# Mutational analysis of an antibody Fv designed against YabP

The target is sporulation protein YabP from Candidatus Fimimonas.

Target sequence: MTQHSLSVQNNILTVNGVEKVVEICDREAQLKLAQNTLYVKGTGLNVVKLDREQGVVQMETKSLQSLTYRQNSLGVKGFFR

Starting Fv, numbered sequentially along each chain: VH: EVQLVESGGGLIQPGGSLRLSCAASGLNIEIQKLSWVRQAPGKGLEWVSVIYFLDRTKYADSVKGRFTISRDNSKNTLYLQMNSLRAEDTAVYYCARKTNKSASWGQGTLVTVSS VL: DIQMTQSPSSLSASVGDRVTITCQASQDIDDFLNWYQQKPGKAPKLLIYDADSLQTGVPSRFSGSGSGTDFTFTISSLQPEDIATYYCQQYYTSRATFGQGTRLEIK

Co-folded model of the target and the binder:
Amino acid sequence: MTQHSLSVQNNILTVNGVEKVVEICDREAQLKLAQNTLYVKGTGLNVVKLDREQGVVQMETKSLQSLTYRQNSLGVKGFFR
Amino acid sequence: EVQLVESGGGLIQPGGSLRLSCAASGLNIEIQKLSWVRQAPGKGLEWVSVIYFLDRTKYADSVKGRFTISRDNSKNTLYLQMNSLRAEDTAVYYCARKTNKSASWGQGTLVTVSS
Amino acid sequence: DIQMTQSPSSLSASVGDRVTITCQASQDIDDFLNWYQQKPGKAPKLLIYDADSLQTGVPSRFSGSGSGTDFTFTISSLQPEDIATYYCQQYYTSRATFGQGTRLEIK
Repeated sequence: MTQHSLSVQNNILTVNGVEKVVEICDREAQLKLAQNTLYVKGTGLNVVKLDREQGVVQMETKSLQSLTYRQNSLGVKGFFR
Repeated sequence: EVQLVESGGGLIQPGGSLRLSCAASGLNIEIQKLSWVRQAPGKGLEWVSVIYFLDRTKYADSVKGRFTISRDNSKNTLYLQMNSLRAEDTAVYYCARKTNKSASWGQGTLVTVSS
Repeated sequence: DIQMTQSPSSLSASVGDRVTITCQASQDIDDFLNWYQQKPGKAPKLLIYDADSLQTGVPSRFSGSGSGTDFTFTISSLQPEDIATYYCQQYYTSRATFGQGTRLEIK
């Protein structure tokens, strides 16, 4: 399993340990990890490289405003009746 | 060396259909933000449609419901399916890719909608 | 959609003149603005991105400024090869609309 890590260099955000890109739009990206989801907020967010085997996503950014980890919402969908 | 080459333009009657292609090299079409932009004869540039990573799409109001942007990752090719064509759709159609610091455009392909 | 209003729609100037073209957005687009040059029969060429950043290989006589809603494109000393139509484009949203264009001619 690829451990999660991230780095920012030269306006490139590199994220390891990505299971799935849930969403990407003009101001936000959502990257599903093993136990949580990384929310990236900023401007000029575009995927520039993707390695599905290694679980690596590289994004260009114009500005990076926030990085937020939220726990996956596993119980709400699967447990309510 | 990003290269984009449009094809599939031609003369078609109103109400007809046409599919444009944009063959790409030097980029991974699956992940790129790619657009169709058109230019009617003697007129300015008009944004038509965009596709993002995860096949997210947007359309200009003038073409929504009639045009469909898509891509075939195995052929590294972008498409524009144009249905219910009208005279006002007559234009040179460009495919384009914009990154934060650069832009690449094809040479364009002419679509003429006329009786 | 964000409307982009360019002024003037056409312009005639002499070699060596300073040329100024303006672009106004219908809402605040920060600095998410491109300037393109298009010569007859050719695809547009990006000159300036992020309102004021010069694309690699573009001569330094071209410049841009502004943020928010009001933007300016300048050619400091017009050259014969600068005959073209110039467009602004916002990319604040993915629905990346263009100005109507400014046709530039040499007297």

All structures and binding outcomes here are computed predictions, and none has been checked by experiment.

## Mutant 1

Heavy Y52R with light F32Y leaves predicted binding about the same as in the starting design. Heavy Tyr52 only grazes target Asp26, whereas arginine rests against target Cys25. Light Tyr32 preserves the ring contacts with target Thr43 and Lys62 and adds a hydrogen bond to Thr43. These extra contacts bring no net benefit, and neither mutation is kept.

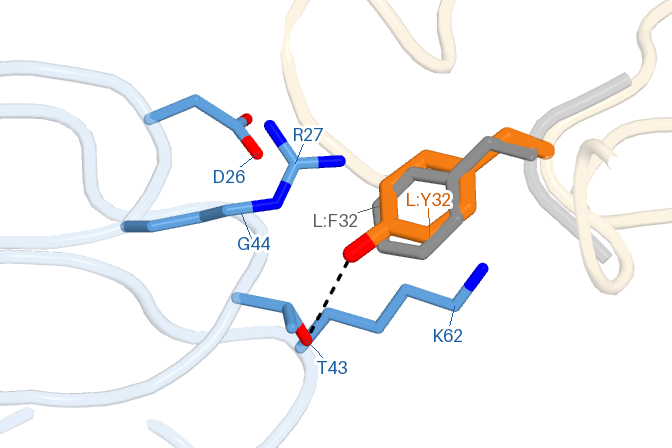
Light F32Y, with the old side chain in gray, the new one in orange, and target residues including Thr43 and Lys62 in blue. The close-ups each come from a single predicted structure, whose polar contacts are dashed; a bond that most other predictions lack is treated as absent in the text.

## Mutant 2

With light Y91V and S94I, the modelled interface is essentially unchanged in quality. Valine loses the marginal contact of light Tyr91 with target Lys62. The backbone hydrogen bond from light residue 94 to target Asp26 disappears, as does the salt bridge between heavy Lys33 and Asp26. The contacts do not explain why these losses are tolerated. The starting design stays in place.

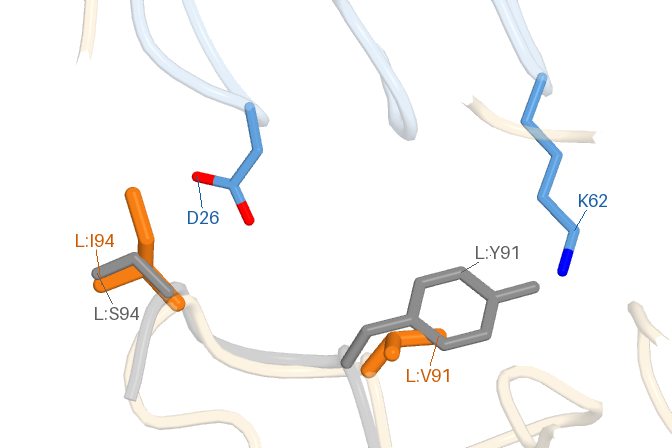
Light Y91V and S94I beside target Asp26 and Lys62.

## Mutant 3

Combining light F32Y, T93N and S94H is predicted to impair binding severely. In the starting design, light Phe32 lies against target Thr43 and Lys62, while light Thr93 brushes target Asp26 and light Ser94 bonds to it through the backbone. The mutant cannot be placed reliably on the target, so the cause is unresolved and the set is discarded.

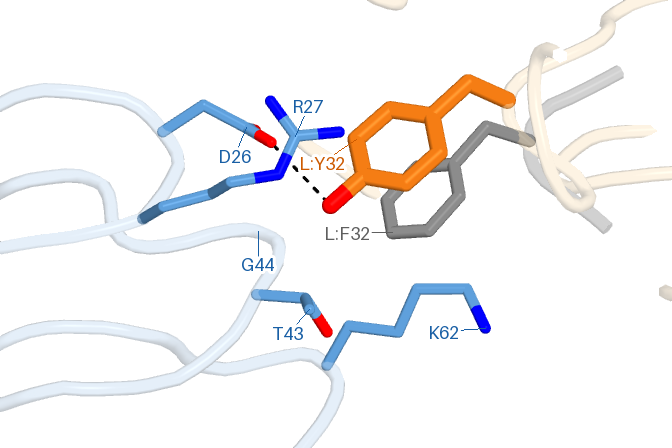
Light F32Y with target Asp26, Arg27, Thr43 and Lys62.

## Mutant 4

The modelled interface deteriorates with light D31V and Y92W. Tryptophan reproduces both the backbone hydrogen bond and the packing of light Tyr92 with target Arg27. Valine, being uncharged, cannot replace the salt bridge from light Asp31 to target Lys62. That lost charge pair is a plausible cause, although the mutations are not tested separately. Both are dropped.

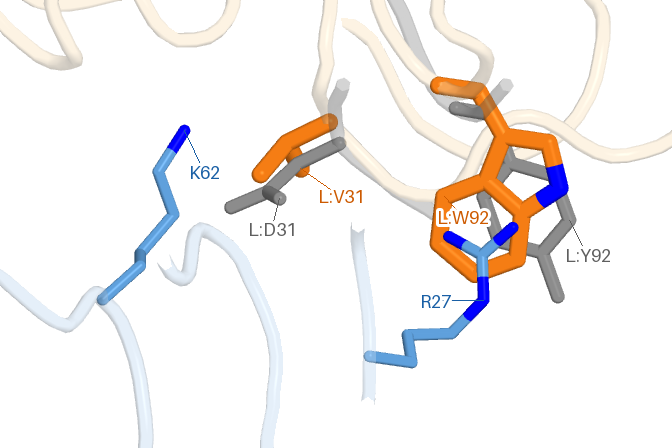
Light D31V and Y92W near target Arg27 and Lys62.

## Mutant 5

Heavy E30N with light D31S and Y92V is predicted to diminish binding sharply. The mutations neutralize heavy Glu30 and light Asp31, the salt-bridge partners of target Arg52 and Lys62, and remove the ring that lies against target Arg27. Weakening several separate anchors may be too costly, but no dependable bound structure emerges to confirm this. The starting design is retained.

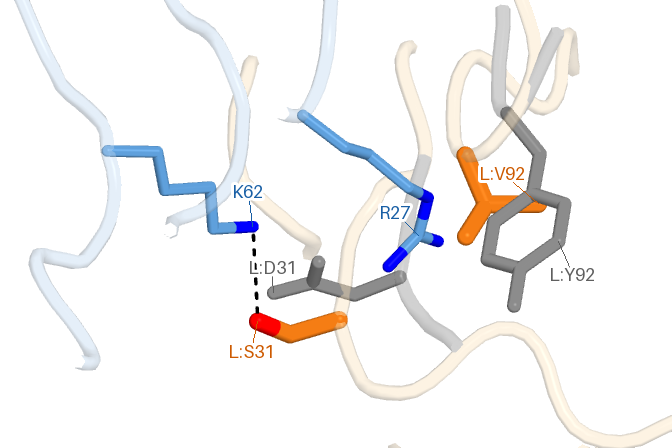
Light D31S and Y92V alongside target Arg27 and Lys62.

## Mutant 6

Heavy F53V and K101S with light A96W are predicted to boost binding. Heavy Phe53 spans a hydrophobic patch of target Val21, Ile24, Val47 and Leu50, of which the smaller valine retains only Val47. Heavy Ile31 also loses its packing against target Lys49 and Leu50, but heavy Tyr52 now rests on target Asp26 and hydrogen-bonds to it.

Heavy residue 101 and light residue 96 make no persistent target contact before or after mutation. The loops may settle differently in a way that favors Tyr52, though no single mutation can be credited. All three are carried forward in the best design so far.

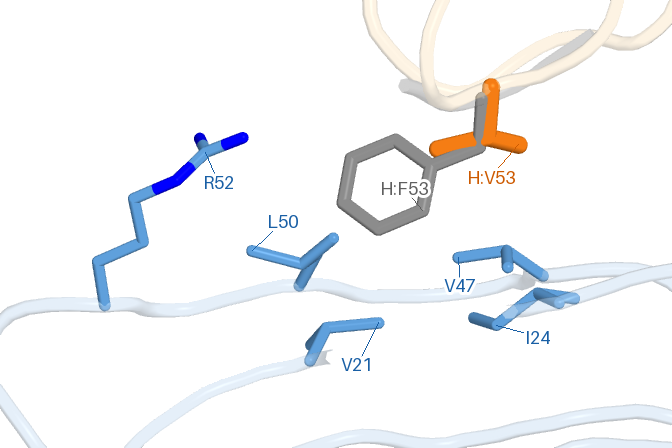
Heavy F53V with target Val21, Ile24, Val47 and Leu50.

## Mutant 7

Adding heavy K33L and light D31E and Y92F is predicted to impair binding greatly. Leucine removes the charge that pairs heavy Lys33 with target Asp26. The light-chain changes are chemically milder, lengthening the acid that meets target Lys62 and removing a hydroxyl from the residue whose backbone binds target Arg27. No trustworthy complex is obtained to show which matters, and none is kept.

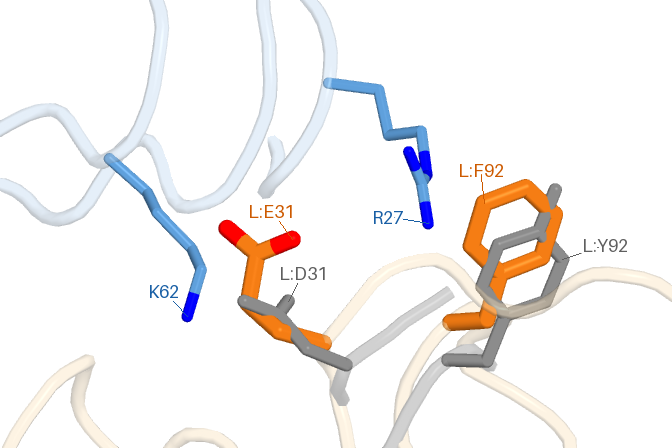
Light D31E and Y92F next to target Arg27 and Lys62.

## Mutant 8

Light D31T and D50G are predicted to diminish binding relative to the best design so far. Both aspartates form salt bridges with target Lys62. Threonine offers only a neutral hydrogen bond, and glycine loses contact altogether. Light Ser94 gains hydrogen bonds to target Asp26, but these apparently cannot make up for the missing negative charge around the lysine. The pair is rejected.

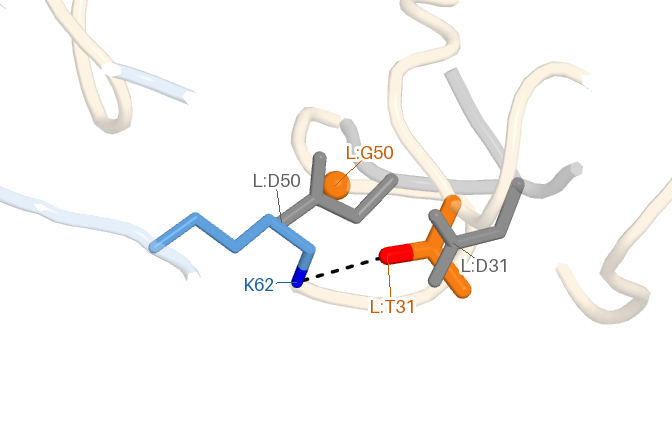
Light D31T and D50G around target Lys62.

## Mutant 9

When heavy E30Y and L54G are combined with light S94R, the modelled interface deteriorates. Heavy Tyr30 trades the salt bridge with target Arg52 for packing against Arg52 and nearby Leu50. Glycine gives up the packing of heavy Leu54 on target Val21 and Glu23, and light Arg94 only skims the target, much as serine does.

Heavy Ile31 regains target Leu50, and heavy Val53 forms a main-chain hydrogen bond with target Ile24. The losses seem to outweigh these gains, and the mutations are not adopted.

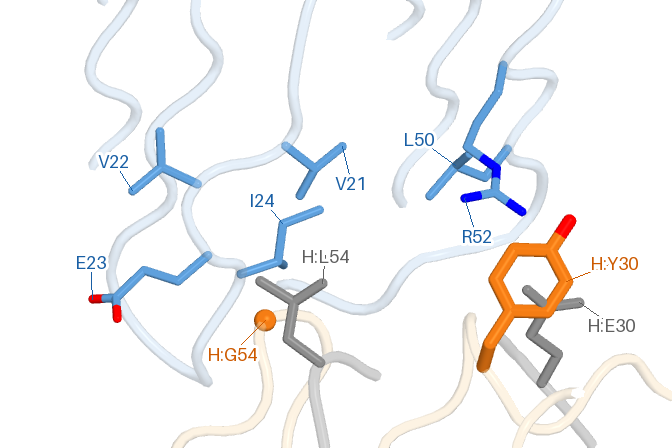
Heavy E30Y and L54G with target Val21, Glu23, Leu50 and Arg52.

## Mutant 10

Heavy N100L with light F32E and D50Y is predicted to impair binding. Heavy Asn100 hydrogen-bonds to target Asn46 and the backbone of target Gly44. Leucine has no amide to do this, although it keeps the backbone bond to target Glu60 and lies along Glu60, Thr61 and Lys62.

Light Glu32 leaves target Thr43 and Lys62 for a salt bridge with target Arg27, while light Tyr50 touches Lys62 without pairing with its charge. The new contacts appear to be poor substitutes, and the set is dropped.

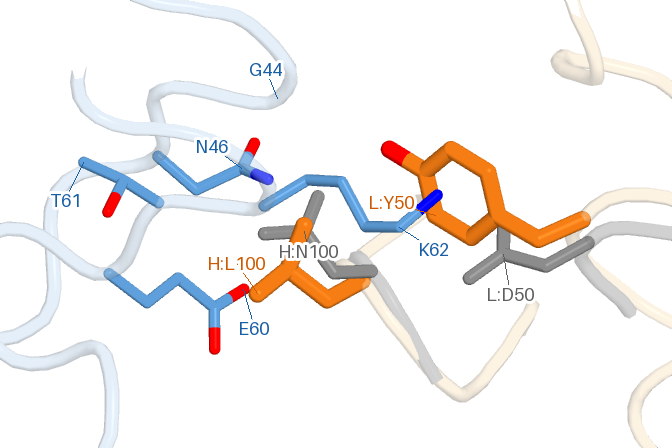
Heavy N100L and light D50Y with target Gly44, Asn46, Glu60 and Lys62.

## Mutant 11

With light F32N and D50E, the modelled interface deteriorates. Asparagine reduces the packing of light Phe32 against target Thr43 and Lys62 to a glancing contact with the lysine. Light Glu50 still lies against Lys62 but forms no salt bridge, which suggests that side-chain length matters here as well as charge. The best design so far is unchanged.

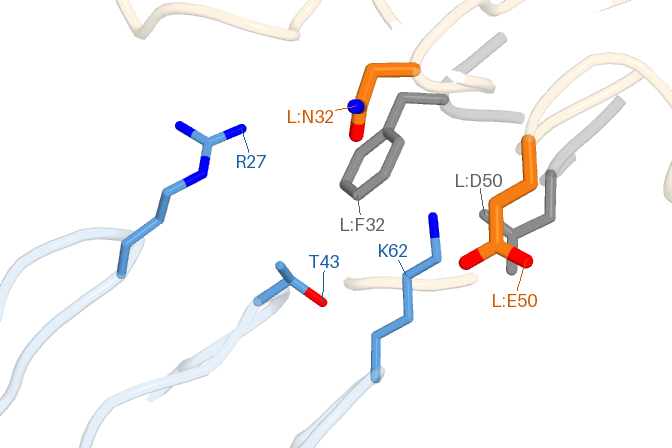
Light F32N and D50E near target Arg27, Thr43 and Lys62.

## Mutant 12

Heavy Y52D and light Y92L are predicted to diminish binding substantially. Aspartate loses the hydrogen bond and packing of heavy Tyr52 with target Asp26, whose like charge may repel it. Light Leu92 no longer makes the backbone bond to target Arg27.

Heavy Val53 picks up target Ile24, but heavy Asn100 loses its backbone bond to target Glu60 and light Phe32 its packing on target Lys62. This pattern suggests a broader shift of the Fv. Neither mutation is retained.

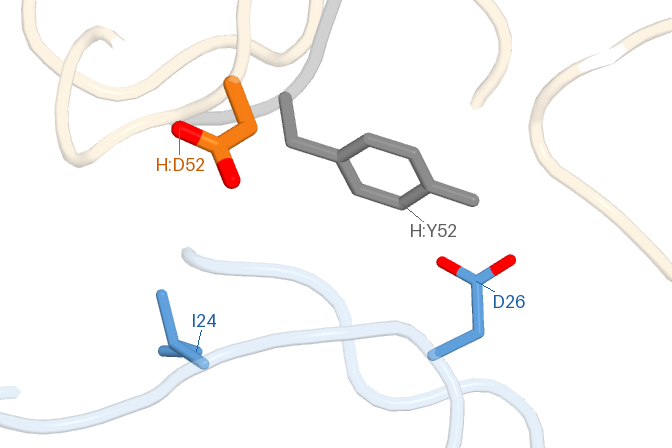
Heavy Y52D beside target Ile24 and Asp26.

## Mutant 13

The modelled interface deteriorates greatly with heavy R56G and light F32Y. Glycine abolishes the salt bridge from heavy Arg56 to target Glu23. Light Tyr32 keeps the ring contacts and again bonds to target Thr43, and light Ser94 gains hydrogen bonds to target Asp26. Because F32Y is tolerated in mutant 1, the arginine's loss is the likelier cause, though it is not isolated. Both mutations are discarded.

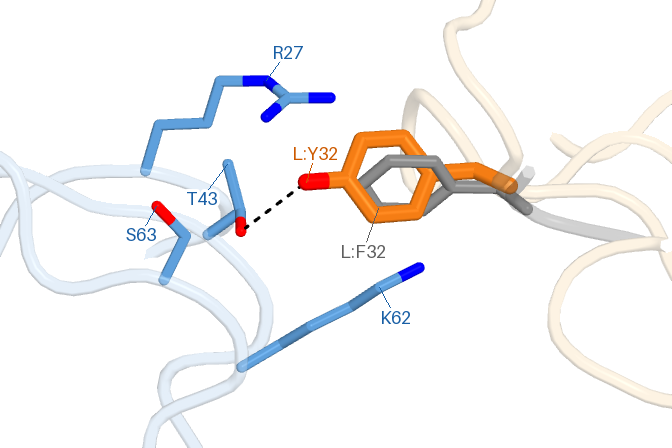
Light F32Y with target Arg27, Thr43, Lys62 and Ser63.

## Mutant 14

Light Y91N and S94A are predicted to improve binding. Asparagine gives up the faint contact of light Tyr91 with target Lys62, and light Ala94, like the serine it replaces, only brushes target Asp26. The visible gain lies elsewhere, in an added hydrogen bond from heavy Asn100 to target Glu60. The effect may therefore be indirect, perhaps through the seating of neighboring loops. Both mutations join the best design so far.

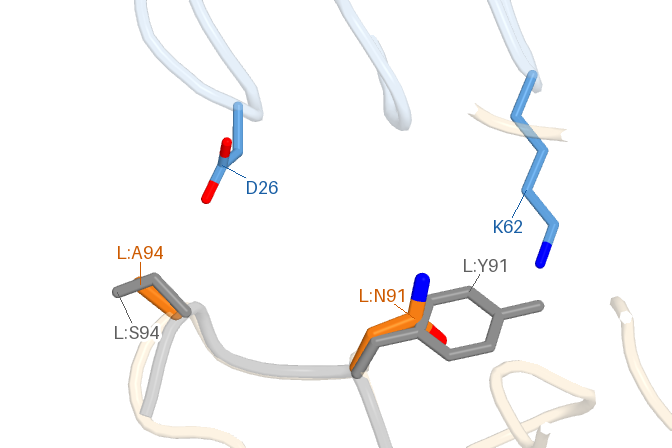
Light Y91N and S94A near target Asp26 and Lys62.

## Mutant 15

Together, heavy Y52K, T99N and N100L are predicted to impair binding severely. Lysine loses the contacts of heavy Tyr52 with target Cys25 and Asp26, while heavy residue 99 stays peripheral. Heavy Leu100 keeps its backbone bond to target Glu60 but forfeits the side-chain bonds to target Gly44, Asn46 and Glu60. Heavy Leu54 also slips off target Glu23.

Added packing of heavy Ile31 on target Val48 and light Tyr92 on target Arg27 apparently cannot replace the lost polar contacts. The set is rejected.

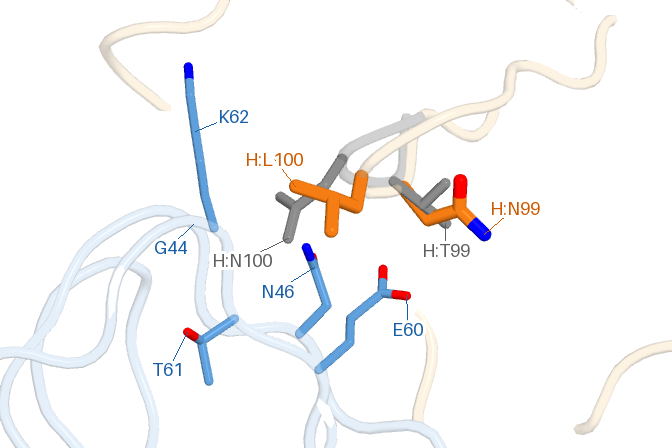
Heavy T99N and N100L with target Gly44, Asn46, Glu60 and Lys62.

## Mutant 16

Heavy I31L and N100K with light A94M are predicted to diminish binding sharply. The mutations reshape the side chain resting on target Val47 and Leu50, replace the compact amide bonded to target Gly44, Asn46 and Glu60 with a long cation, and add bulk near target Asp26. The mutant has no reliable bound arrangement, so these effects cannot be separated. None of the mutations is kept.

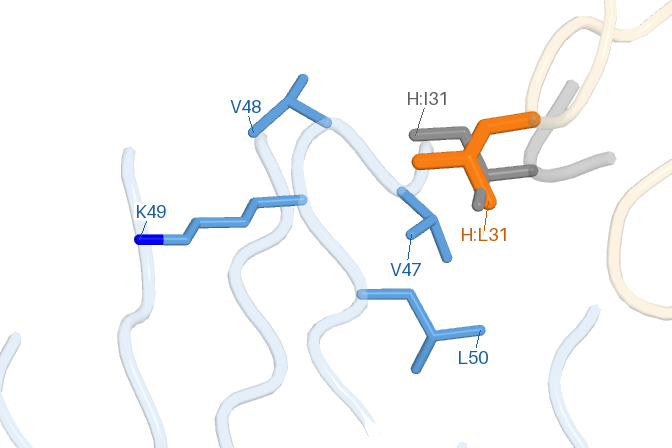
Heavy I31L beside target Val47, Val48, Lys49 and Leu50.

## Final design

The best design overall is mutant 14, which carries heavy F53V and K101S and light Y91N, S94A and A96W. Its modelled interface improves greatly on that of the starting design and is predicted with confidence.

Final sequence: VH: EVQLVESGGGLIQPGGSLRLSCAASGLNIEIQKLSWVRQAPGKGLEWVSVIYVLDRTKYADSVKGRFTISRDNSKNTLYLQMNSLRAEDTAVYYCARKTNSSASWGQGTLVTVSS VL: DIQMTQSPSSLSASVGDRVTITCQASQDIDDFLNWYQQKPGKAPKLLIYDADSLQTGVPSRFSGSGSGTDFTFTISSLQPEDIATYYCQQNYTARWTFGQGTRLEIK

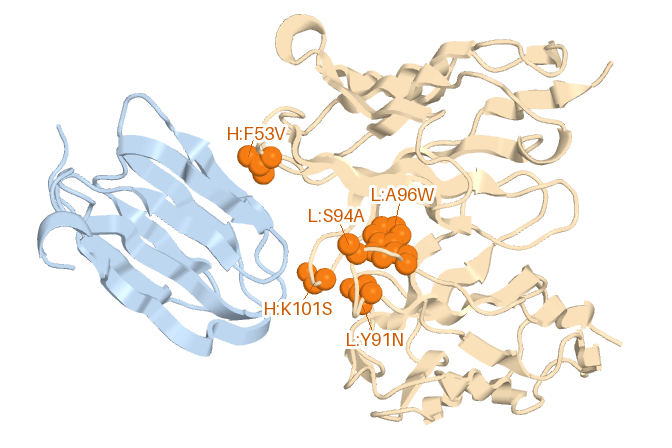
The final complex, with the target in pale blue, the Fv in pale orange, and side chains that differ from the start as orange spheres.

## What YabP wants from a binder

The predictions favor complementary charges across the site: heavy Glu30 for target Arg52, heavy Lys33 for target Asp26, heavy Arg56 for target Glu23, and light Asp31 and Asp50 for target Lys62. They also favor a short amide at heavy position 100, bonding to target Gly44, Asn46 and Glu60, and a tyrosine at heavy position 52 against target Cys25 and Asp26.

Aliphatic side chains at heavy positions 31, 53 and 54 suit the patch around target Val21, Val47 and Leu50, where a large ring is not required. Aromatic residues appear preferable at light position 32, against target Thr43 and Lys62, and at light position 92, where a ring may help position the backbone for target Arg27. Peripheral light positions 91 and 94 accept smaller residues.

Because every mutant combines mutations, these preferences remain inferences. The predictions argue against removing the salt bridges, altering the aspartates around target Lys62 even to glutamate, or exchanging the hydrogen bonds of heavy Asn100 for hydrophobic bulk.